# Mutational analysis of a minibinder against a Pseudomonas DUF7352 domain-containing protein

The target is a DUF7352 domain-containing protein from Pseudomonas.

Target sequence, possibly a single domain: MKTVHKHVIPTGPDGLELQLPQGFRLLKAEYLLVSKQVCCWIEVPTDPRLPLSALQLRLFRSGDGIPAAYAYVDTAIDALAPEAWHLYARQQEASRQVA

Starting minibinder: GLLAALERARESDSEEEKRRVLREAFPEFDLDAFMRATRGASVAEAAERAAEHFRAELEKRGPSPDALELELNSALRIFISLFRAFRRRLAQ

The predicted pose of the binder on its target:
């Protein structure tokens, strides 16, 4: 069985660290115009026995330097600015979800 | 639905057709009154006011909270483009 959770991603350099079960999948990032925040949806298995691992999520603007360990997830556009926020993920273990 | 009508309005060639499409799809939204009430407001302020109208319309179909949030966000993105175009035409 699976479910989907929404996560608000801070725009600062610290980003967001999540503990996610094996088999998770990053789905979509959006800029929510009403709340003025970037969020993403993550599909996770619900089996409580699955091991957890750390995922670091971070936002970058166009032109920012992006550390090589980060893999692209999605781009969220603030239509009001306008501005693009590019979501990248870094996993501490070997598995990466790259499109 | 409302989102599809907004997309058609954005793609329409004339402001008259854009207005007609919106009026047919969302008859409870008085665009002329909205444009008058938002004169001088920032685009962000106008978007917040439009969100109130669009949320009420979208809620009629009983969507889940997450679906409503996403549908509203999509509707607002299109409306911001239309709003800027309408405001530019009405500039005094």
């Amino acid at each position: 069985m699976k479910t989907v959770h929404k996560h608000v991603i801070p725009t600062g350099p610290d980003g967001l660290e999540l503990q996610l079960p094996q088999g998770f999948r990053l789905l979509k990032a959006e800029y929510l115009l009403v709340s003025k925040q970037v969020c993403c949806w993550i599909e996770v298995p619900t089996d409580p026995r699955l091991p957890l691992s750390a995922l670091q999520l971070r936002l970058f603007r166009s032109g920012d330097g992006i550390p090589a360990a980060y893999a692209y997830v999605d781009t969220a556009i603030d239509a009001l600015a306008p501005e693009a926020w590019h979501l990248y993920a870094r996993q501490q273990e070997a598995s990466r979800q790259v499109a | 639905g409302l989102l599809a009508a907004l997309e058609r309005a954005r793609e329409s060639d004339s402001e008259e057709e854009k207005r007609r499409v919106l009026r047919e799809a969302f008859p409870e939204f008085d665009l002329d009154a909205f444009m008058r009430a938002t004169r001088g407001a920032s685009v962000a302020e106008a978007a917040e006011r439009a969100a109130e109208h669009f949320r009420a319309e979208l809620e009629k179909r009983g969507p889940s909270p997450d679906a409503l949030e996403l549908e509203l966000n999509s509707a607002l993105r299109i409306f911001i483009s239309l709003f800027r175009a309408f405001r530019r035409r009405l500039a005094q």

All structures and binding outcomes described here come from computational prediction, not from measurement.

## E69L and L76H

Judged against the starting design, which is the first incumbent, the E69L/L76H variant's predicted hold on the target is looser. Both positions lie in binder helix 5. Glu69 forms a salt bridge with target Lys6 and rests against target Leu32, whereas leucine keeps only the nonpolar contact. His76 meets target Leu33 as Leu76 does. Elsewhere, binder Arg84 gains a hydrogen bond to the backbone of target Ala79, and binder Glu48 loses its salt bridge to target Lys36. The lost charge pairing may explain the decline.

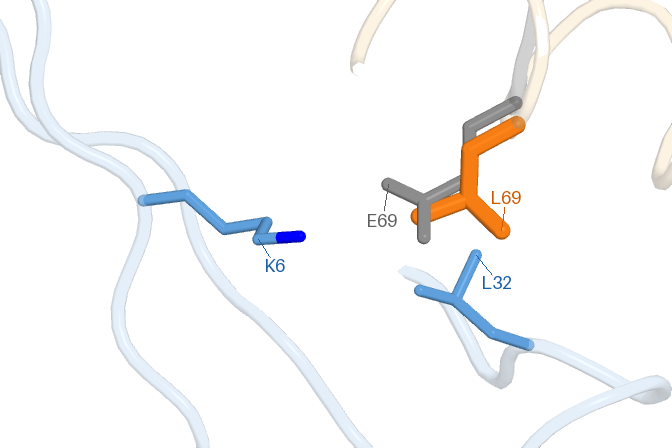
E69L beside target Lys6 and Leu32, with the old side chain in gray, the new one in orange and target residues in blue. Dashes in these pictures mark polar contacts in a single prediction; some don't hold up in repeat predictions, and the text doesn't count them.

## N73D and R77P

The predicted affinity of the N73D/R77P variant comes out far behind the incumbent's. In helix 5, Asn73 hydrogen-bonds to the target backbone at Tyr31 and Leu33 and lies against target Leu32. Binder Arg77 pairs with target Glu30 and bonds to the backbone of target Tyr31 and Ile77. The variant cannot be placed reliably. Aspartate lacks the amide's hydrogen-bond donor and proline tends to break helices, so either could be responsible.

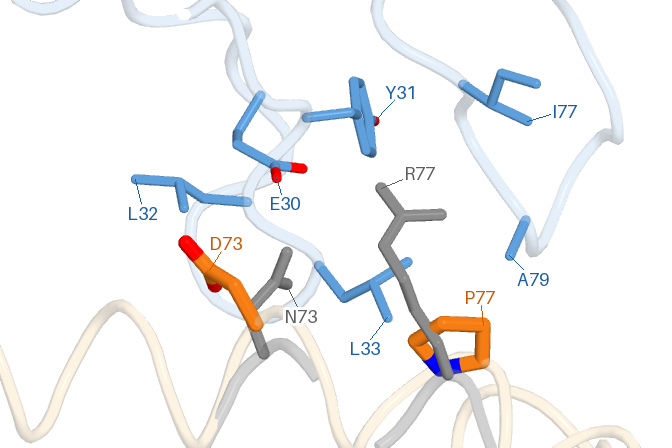
N73D and R77P, overlaid on the incumbent's pose, near target Glu30, Tyr31, Leu33 and Ile77.

## N73V and R84V

After N73V and R84V, the computed affinity is much lower. No dependable binding mode emerges. Binder Arg84 only grazes target Ala79 and Leu80, so position 73 is the likelier cause, since a valine side chain cannot hydrogen-bond to the target backbone.

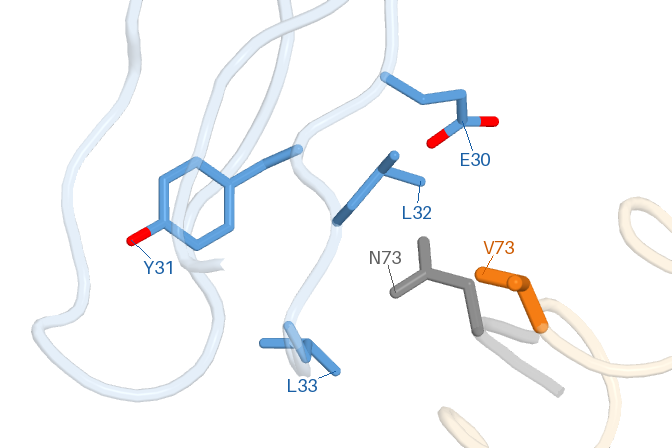
N73V, superimposed on the incumbent's pose, with target Glu30, Tyr31, Leu32 and Leu33.

## V43E and E69R

Relative to the incumbent, the V43E/E69R variant's modelled hold is far looser. Its position on the target is uncertain. Arginine at binder position 69 would face target Lys6 with a like charge, while V43E, in helix 4, puts an acid where valine lightly touches the nonpolar target Leu80. Both mismatches may contribute.

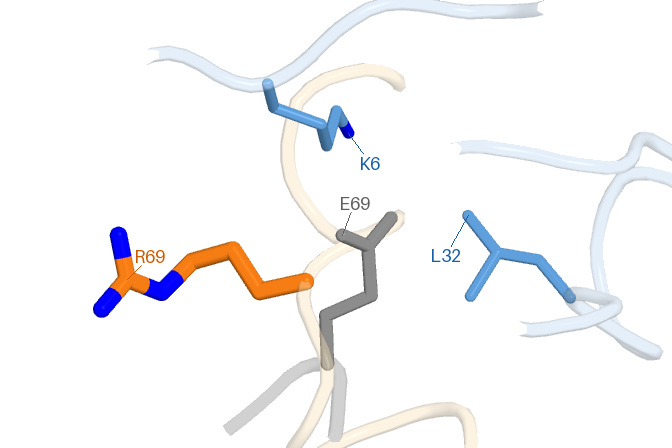
E69R with target Lys6 and Leu32.

## E48W and D66Y

The E48W/D66Y variant falls behind the incumbent in predicted affinity. In helix 4, Trp48 replaces the salt bridge to target Lys36 with packing against that lysine and a hydrogen bond to the backbone of target Leu33. In helix 5, Asp66 scarcely reaches target Lys6 and Trp41, while Tyr66 settles against target Val4 and Trp41. The added aromatic contact apparently does not compensate for removing the acids.

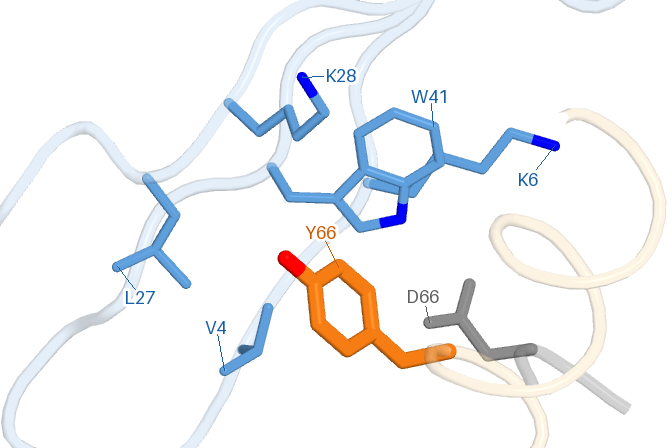
D66Y among target Val4, Lys6, Leu27, Lys28 and Trp41.

## A37S and R77N

After A37S and R77N, the expected affinity is about the same, and the starting design remains the incumbent. Position 37, in binder helix 3, makes no persistent target contact with either side chain. Asn77 gives up the arginine's salt bridge and backbone bonds and only brushes target Leu33 and Ala79. Binder Arg77 therefore seems dispensable, perhaps partly because binder Arg84 gains a hydrogen bond to the backbone of target Ala79.

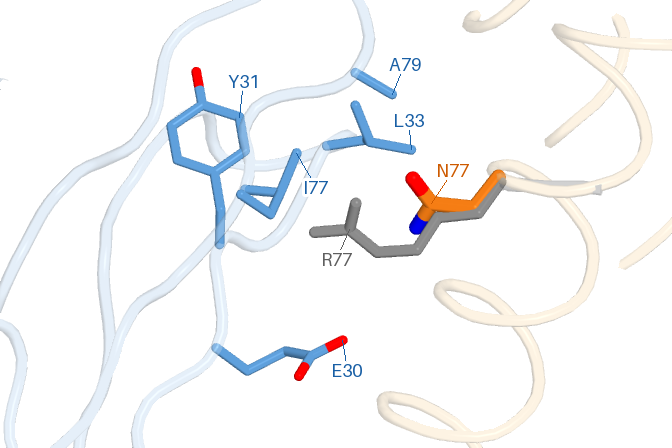
R77N with target Glu30, Tyr31, Leu33, Ile77 and Ala79.

## R77M and I80K

Judged against the incumbent, the R77M/I80K variant's predicted hold is much looser. The model yields no trustworthy complex. Binder Ile80, in helix 5, normally lies against Leu80 in a target loop, and lysine would bring a charge into this hydrophobic contact. Because the preceding variant tolerates losing Arg77, I80K is the stronger suspect, although it is not tested alone.

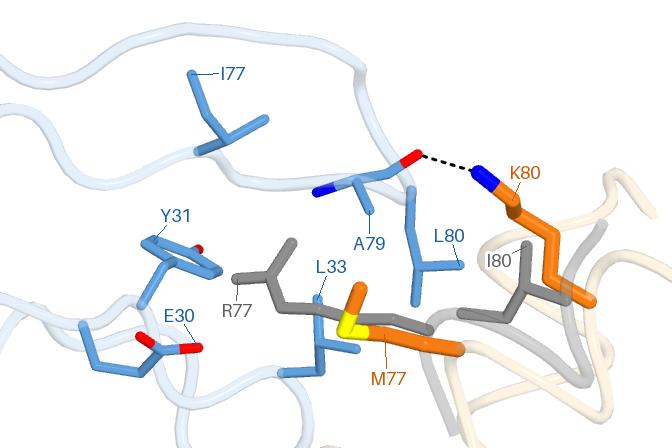
R77M and I80K near target Glu30, Leu33, Ala79 and Leu80.

## A47V and A51T

The computed affinity of the A47V/A51T variant comes out ahead, and it becomes the incumbent. Both positions are in helix 4. Val47 just reaches target Leu80, where alanine has no steady contact, and Thr51 skims target Val34 as Ala51 does. Binder Arg77 loses its bond to the backbone of target Tyr31. These small changes do not explain the gain.

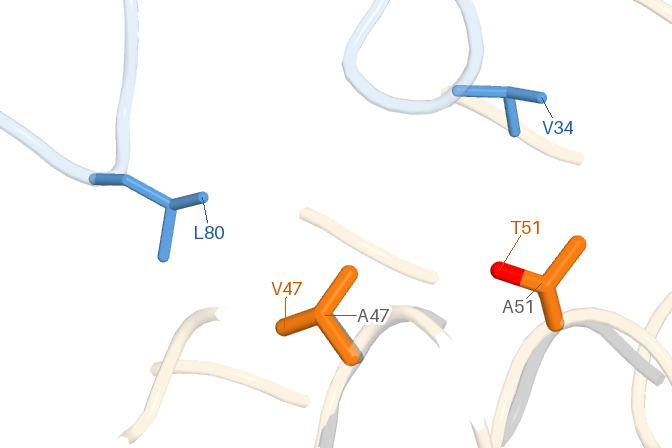
A47V and A51T with target Val34 and Leu80.

## E48D and T51F

After E48D and T51F, the predicted affinity is lower. Binder Asp48 preserves the salt bridge to target Lys36, Phe51 makes fuller contact with target Val34 than threonine does, and binder Arg77 gains packing against target Leu33. The contacts offer no clear reason for the loss, and show that more packing need not improve a design.

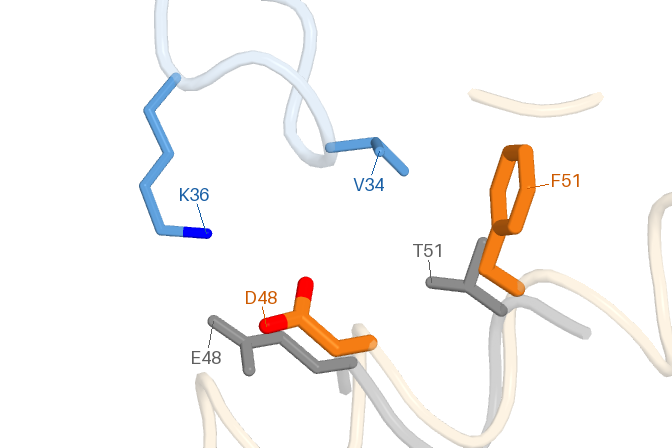
E48D and T51F beside target Val34 and Lys36.

## V43N and N73Y

Compared with the incumbent, the V43N/N73Y variant has a far looser modelled hold. It finds no well-defined placement. In the incumbent, Val43 sits against target Leu80, and Asn73 bonds to target Glu30 as well as to the target backbone. Tyrosine is probably too large to reproduce that geometry, and Asn43 would make a nonpolar contact polar.

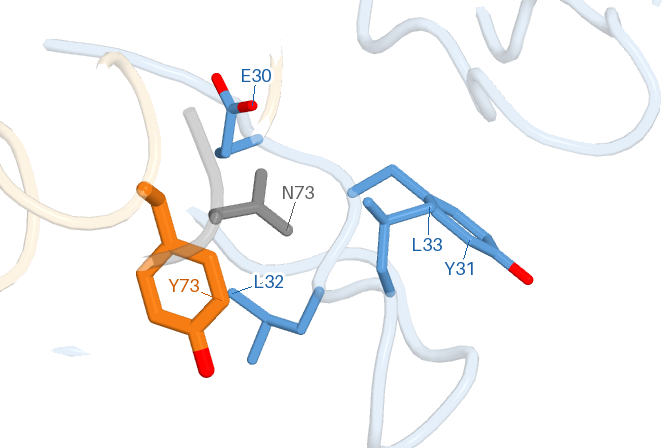
N73Y with target Glu30, Tyr31, Leu32 and Leu33.

## A44L and D66F

Set against the incumbent, the A44L/D66F variant comes out behind in expected affinity. In helix 4, Ala44 grazes target Leu80, whereas Leu44 leans on target Lys36 without complementing its charge. Binder Asp66 has no stable contact, and Phe66 reaches target Val4 and Trp41. As with Tyr66, an aromatic ring here accompanies a decline, but the partner mutation could be the cause in either case.

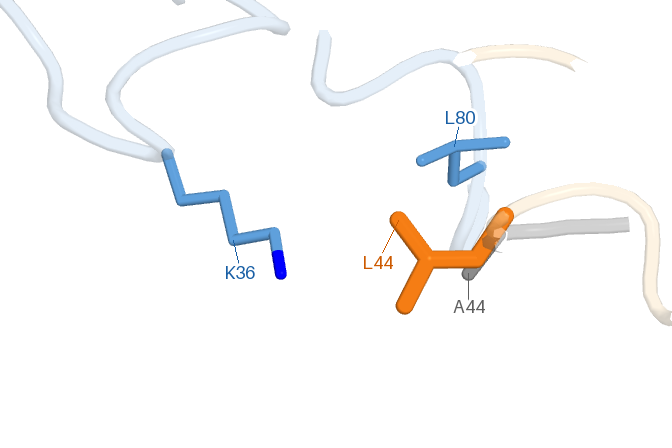
A44L with target Lys36 and Leu80.

## T51V and L76S

After T51V and L76S, the computed affinity is much lower. The variant has no reliable pose. Binder Thr51 lightly touches target Val34, and binder Leu76 is only marginally in contact with target Leu33 and Val34, so the contacts hardly account for so large a drop. Serine may remove hydrophobic cover from this patch or destabilize helix 5.

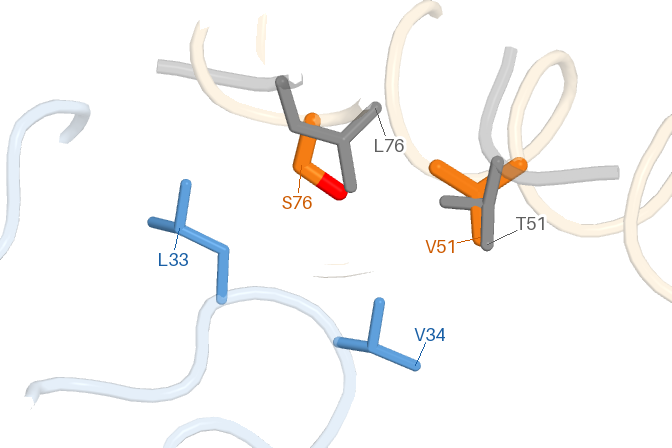
L76S and T51V beside target Leu33 and Val34.

## A44L and N73I

The A44L/N73I variant's predicted hold is far looser than the incumbent's. Its binding mode is unresolved. A44L appears earlier with a milder loss and a defined complex, which points toward N73I. Like valine, isoleucine has no side-chain group that can bond to the backbone of target Tyr31 and Leu33.

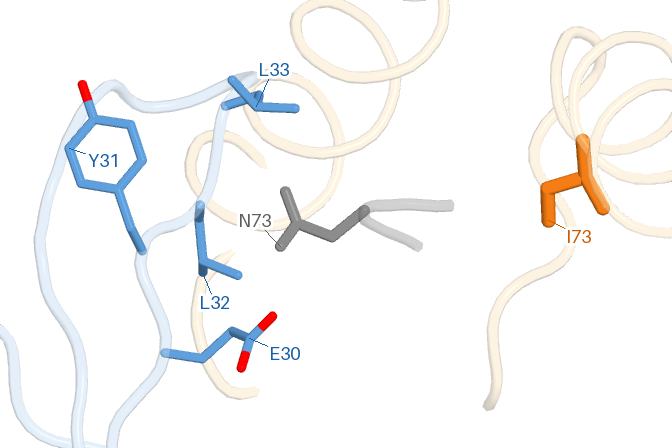
N73I, overlaid on the incumbent's pose, with target Glu30, Tyr31, Leu32 and Leu33.

## A44E and T51A

In modelled affinity, the A44E/T51A variant comes out ahead and replaces the incumbent. Binder Glu44 exchanges alanine's slight contact with target Leu80 for a salt bridge to target Lys36, plausibly suiting the lysine better than leucine does. Position 51 returns to alanine and still skims target Val34. Elsewhere in the binder, Arg10 pairs with target Glu30, Leu76 closes against target Leu33, and Arg77 recovers its bond to the backbone of target Tyr31. The contributions of the two mutations cannot be separated.

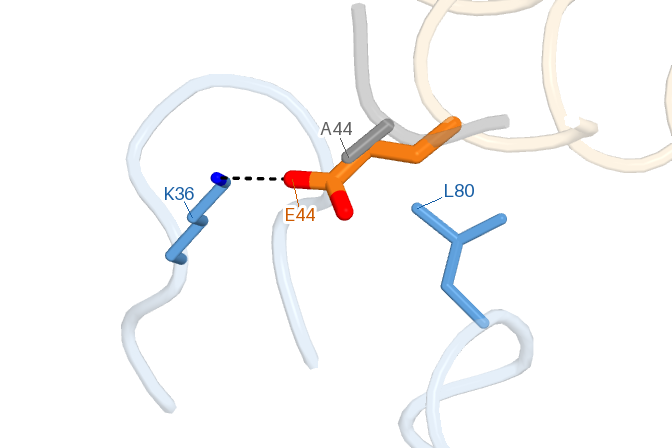
A44E with target Lys36 and Leu80.

## E69W and I80L

After E69W and I80L, the predicted affinity is lower. Binder Trp69 keeps contact with target Leu32 but forfeits the salt bridge to target Lys6. At binder position 80, isoleucine lies against target Leu33 and Leu80, while leucine meets target Ala79 instead. Binder Leu72 also loses contact with target Val34. In return, binder Glu7 pairs with target Lys28, Asp66 bonds to target Trp41, and Asn73 presses against target Glu30. Together with the other substitutions at position 69, this suggests that the acid there matters.

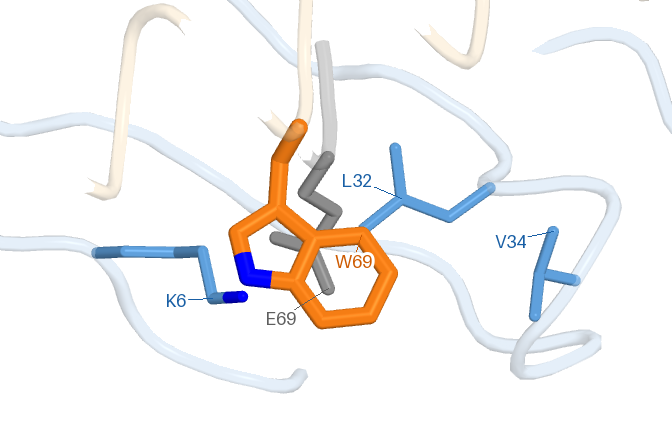
E69W near target Lys6, Leu32 and Val34.

## R77I and I80Y

Judged against the incumbent, the R77I/I80Y variant's computed hold is much looser. Binder Ile77 trades the arginine's polar bonds for packing against target Leu33 and Ala79. Binder Tyr80 retains contact with target Leu80 but not Leu33. Although binder Glu48 pairs with target Lys36, binder Arg10, Leu72 and Leu76 lose their contacts with target Glu30, Val34 and Leu33, respectively. The bulky tyrosine may unseat helix 5, though isoleucine could also contribute.

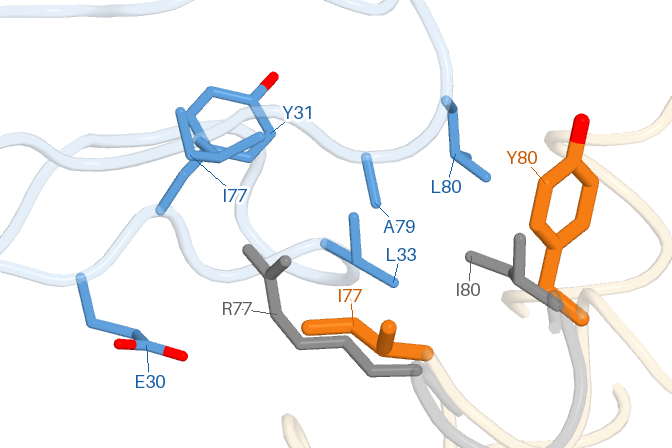
R77I and I80Y near target Glu30, Leu33, Ala79 and Leu80.

## R77V and R87K

The predicted affinity of the R77V/R87K variant comes out ahead, and both mutations are kept. Binder Val77 rests against target Ala79 in place of the arginine's salt bridge and backbone bonds. Position 87, also in helix 5, has no lasting target contact before or after. The binder gains a salt bridge from Glu7 to target Lys28, packing from Ile80 to target Ala79, and a hydrogen bond from Arg84 to the backbone of target Leu80. A compact residue at 77 may let the helix settle against this loop, but an effect of R87K is not excluded.

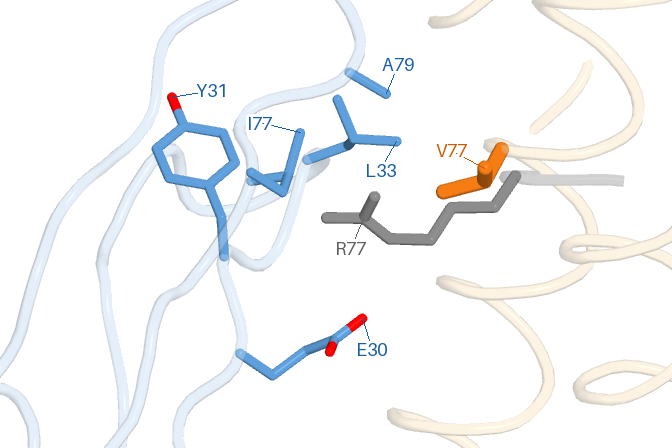
R77V with target Glu30, Tyr31, Leu33, Ile77 and Ala79.

## The design carrying A44E, A47V, R77V and R87K

The best design overall carries these four mutations. Its interface is modelled with confidence, and its predicted binding is far stronger than that of the starting design.

Final sequence: GLLAALERARESDSEEEKRRVLREAFPEFDLDAFMRATRGASVEEAVERAAEHFRAELEKRGPSPDALELELNSALVIFISLFRAFKRRLAQ

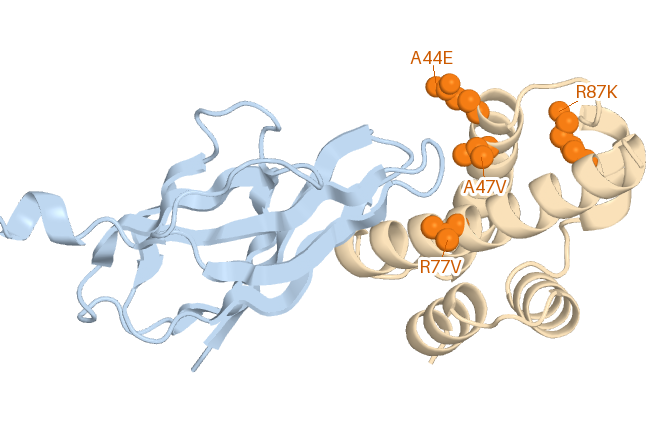
The final complex, with the target in pale blue, the binder in pale orange and side chains that differ from the start as orange spheres.

## What the predictions favor

Because the mutations come in pairs, preferences at single positions are inferred. The predictions most clearly favor asparagine at binder position 73, bonding to target Glu30 and the backbone of target Tyr31 and Leu33. Around it they favor aliphatic binder residues: Leu70 against target Trp41, and Val43, Leu76, Val77 and Ile80 over the target loop residues Leu33, Ala79 and Leu80. Binder Arg84 adds hydrogen bonds to the backbone of the latter two.

Complementary charges complete the interface, with binder Glu69, Glu44 and Glu7 facing target Lys6, Lys36 and Lys28, respectively, and binder Arg10 facing target Glu30.

On the binder, the predictions disfavor replacing Asn73, Glu69 or Ile80, placing polar residues at 43 or 76, and introducing proline into helix 5. Variants with aromatic residues at 48, 51 or 66 also fare worse, even though those rings add contact with the target.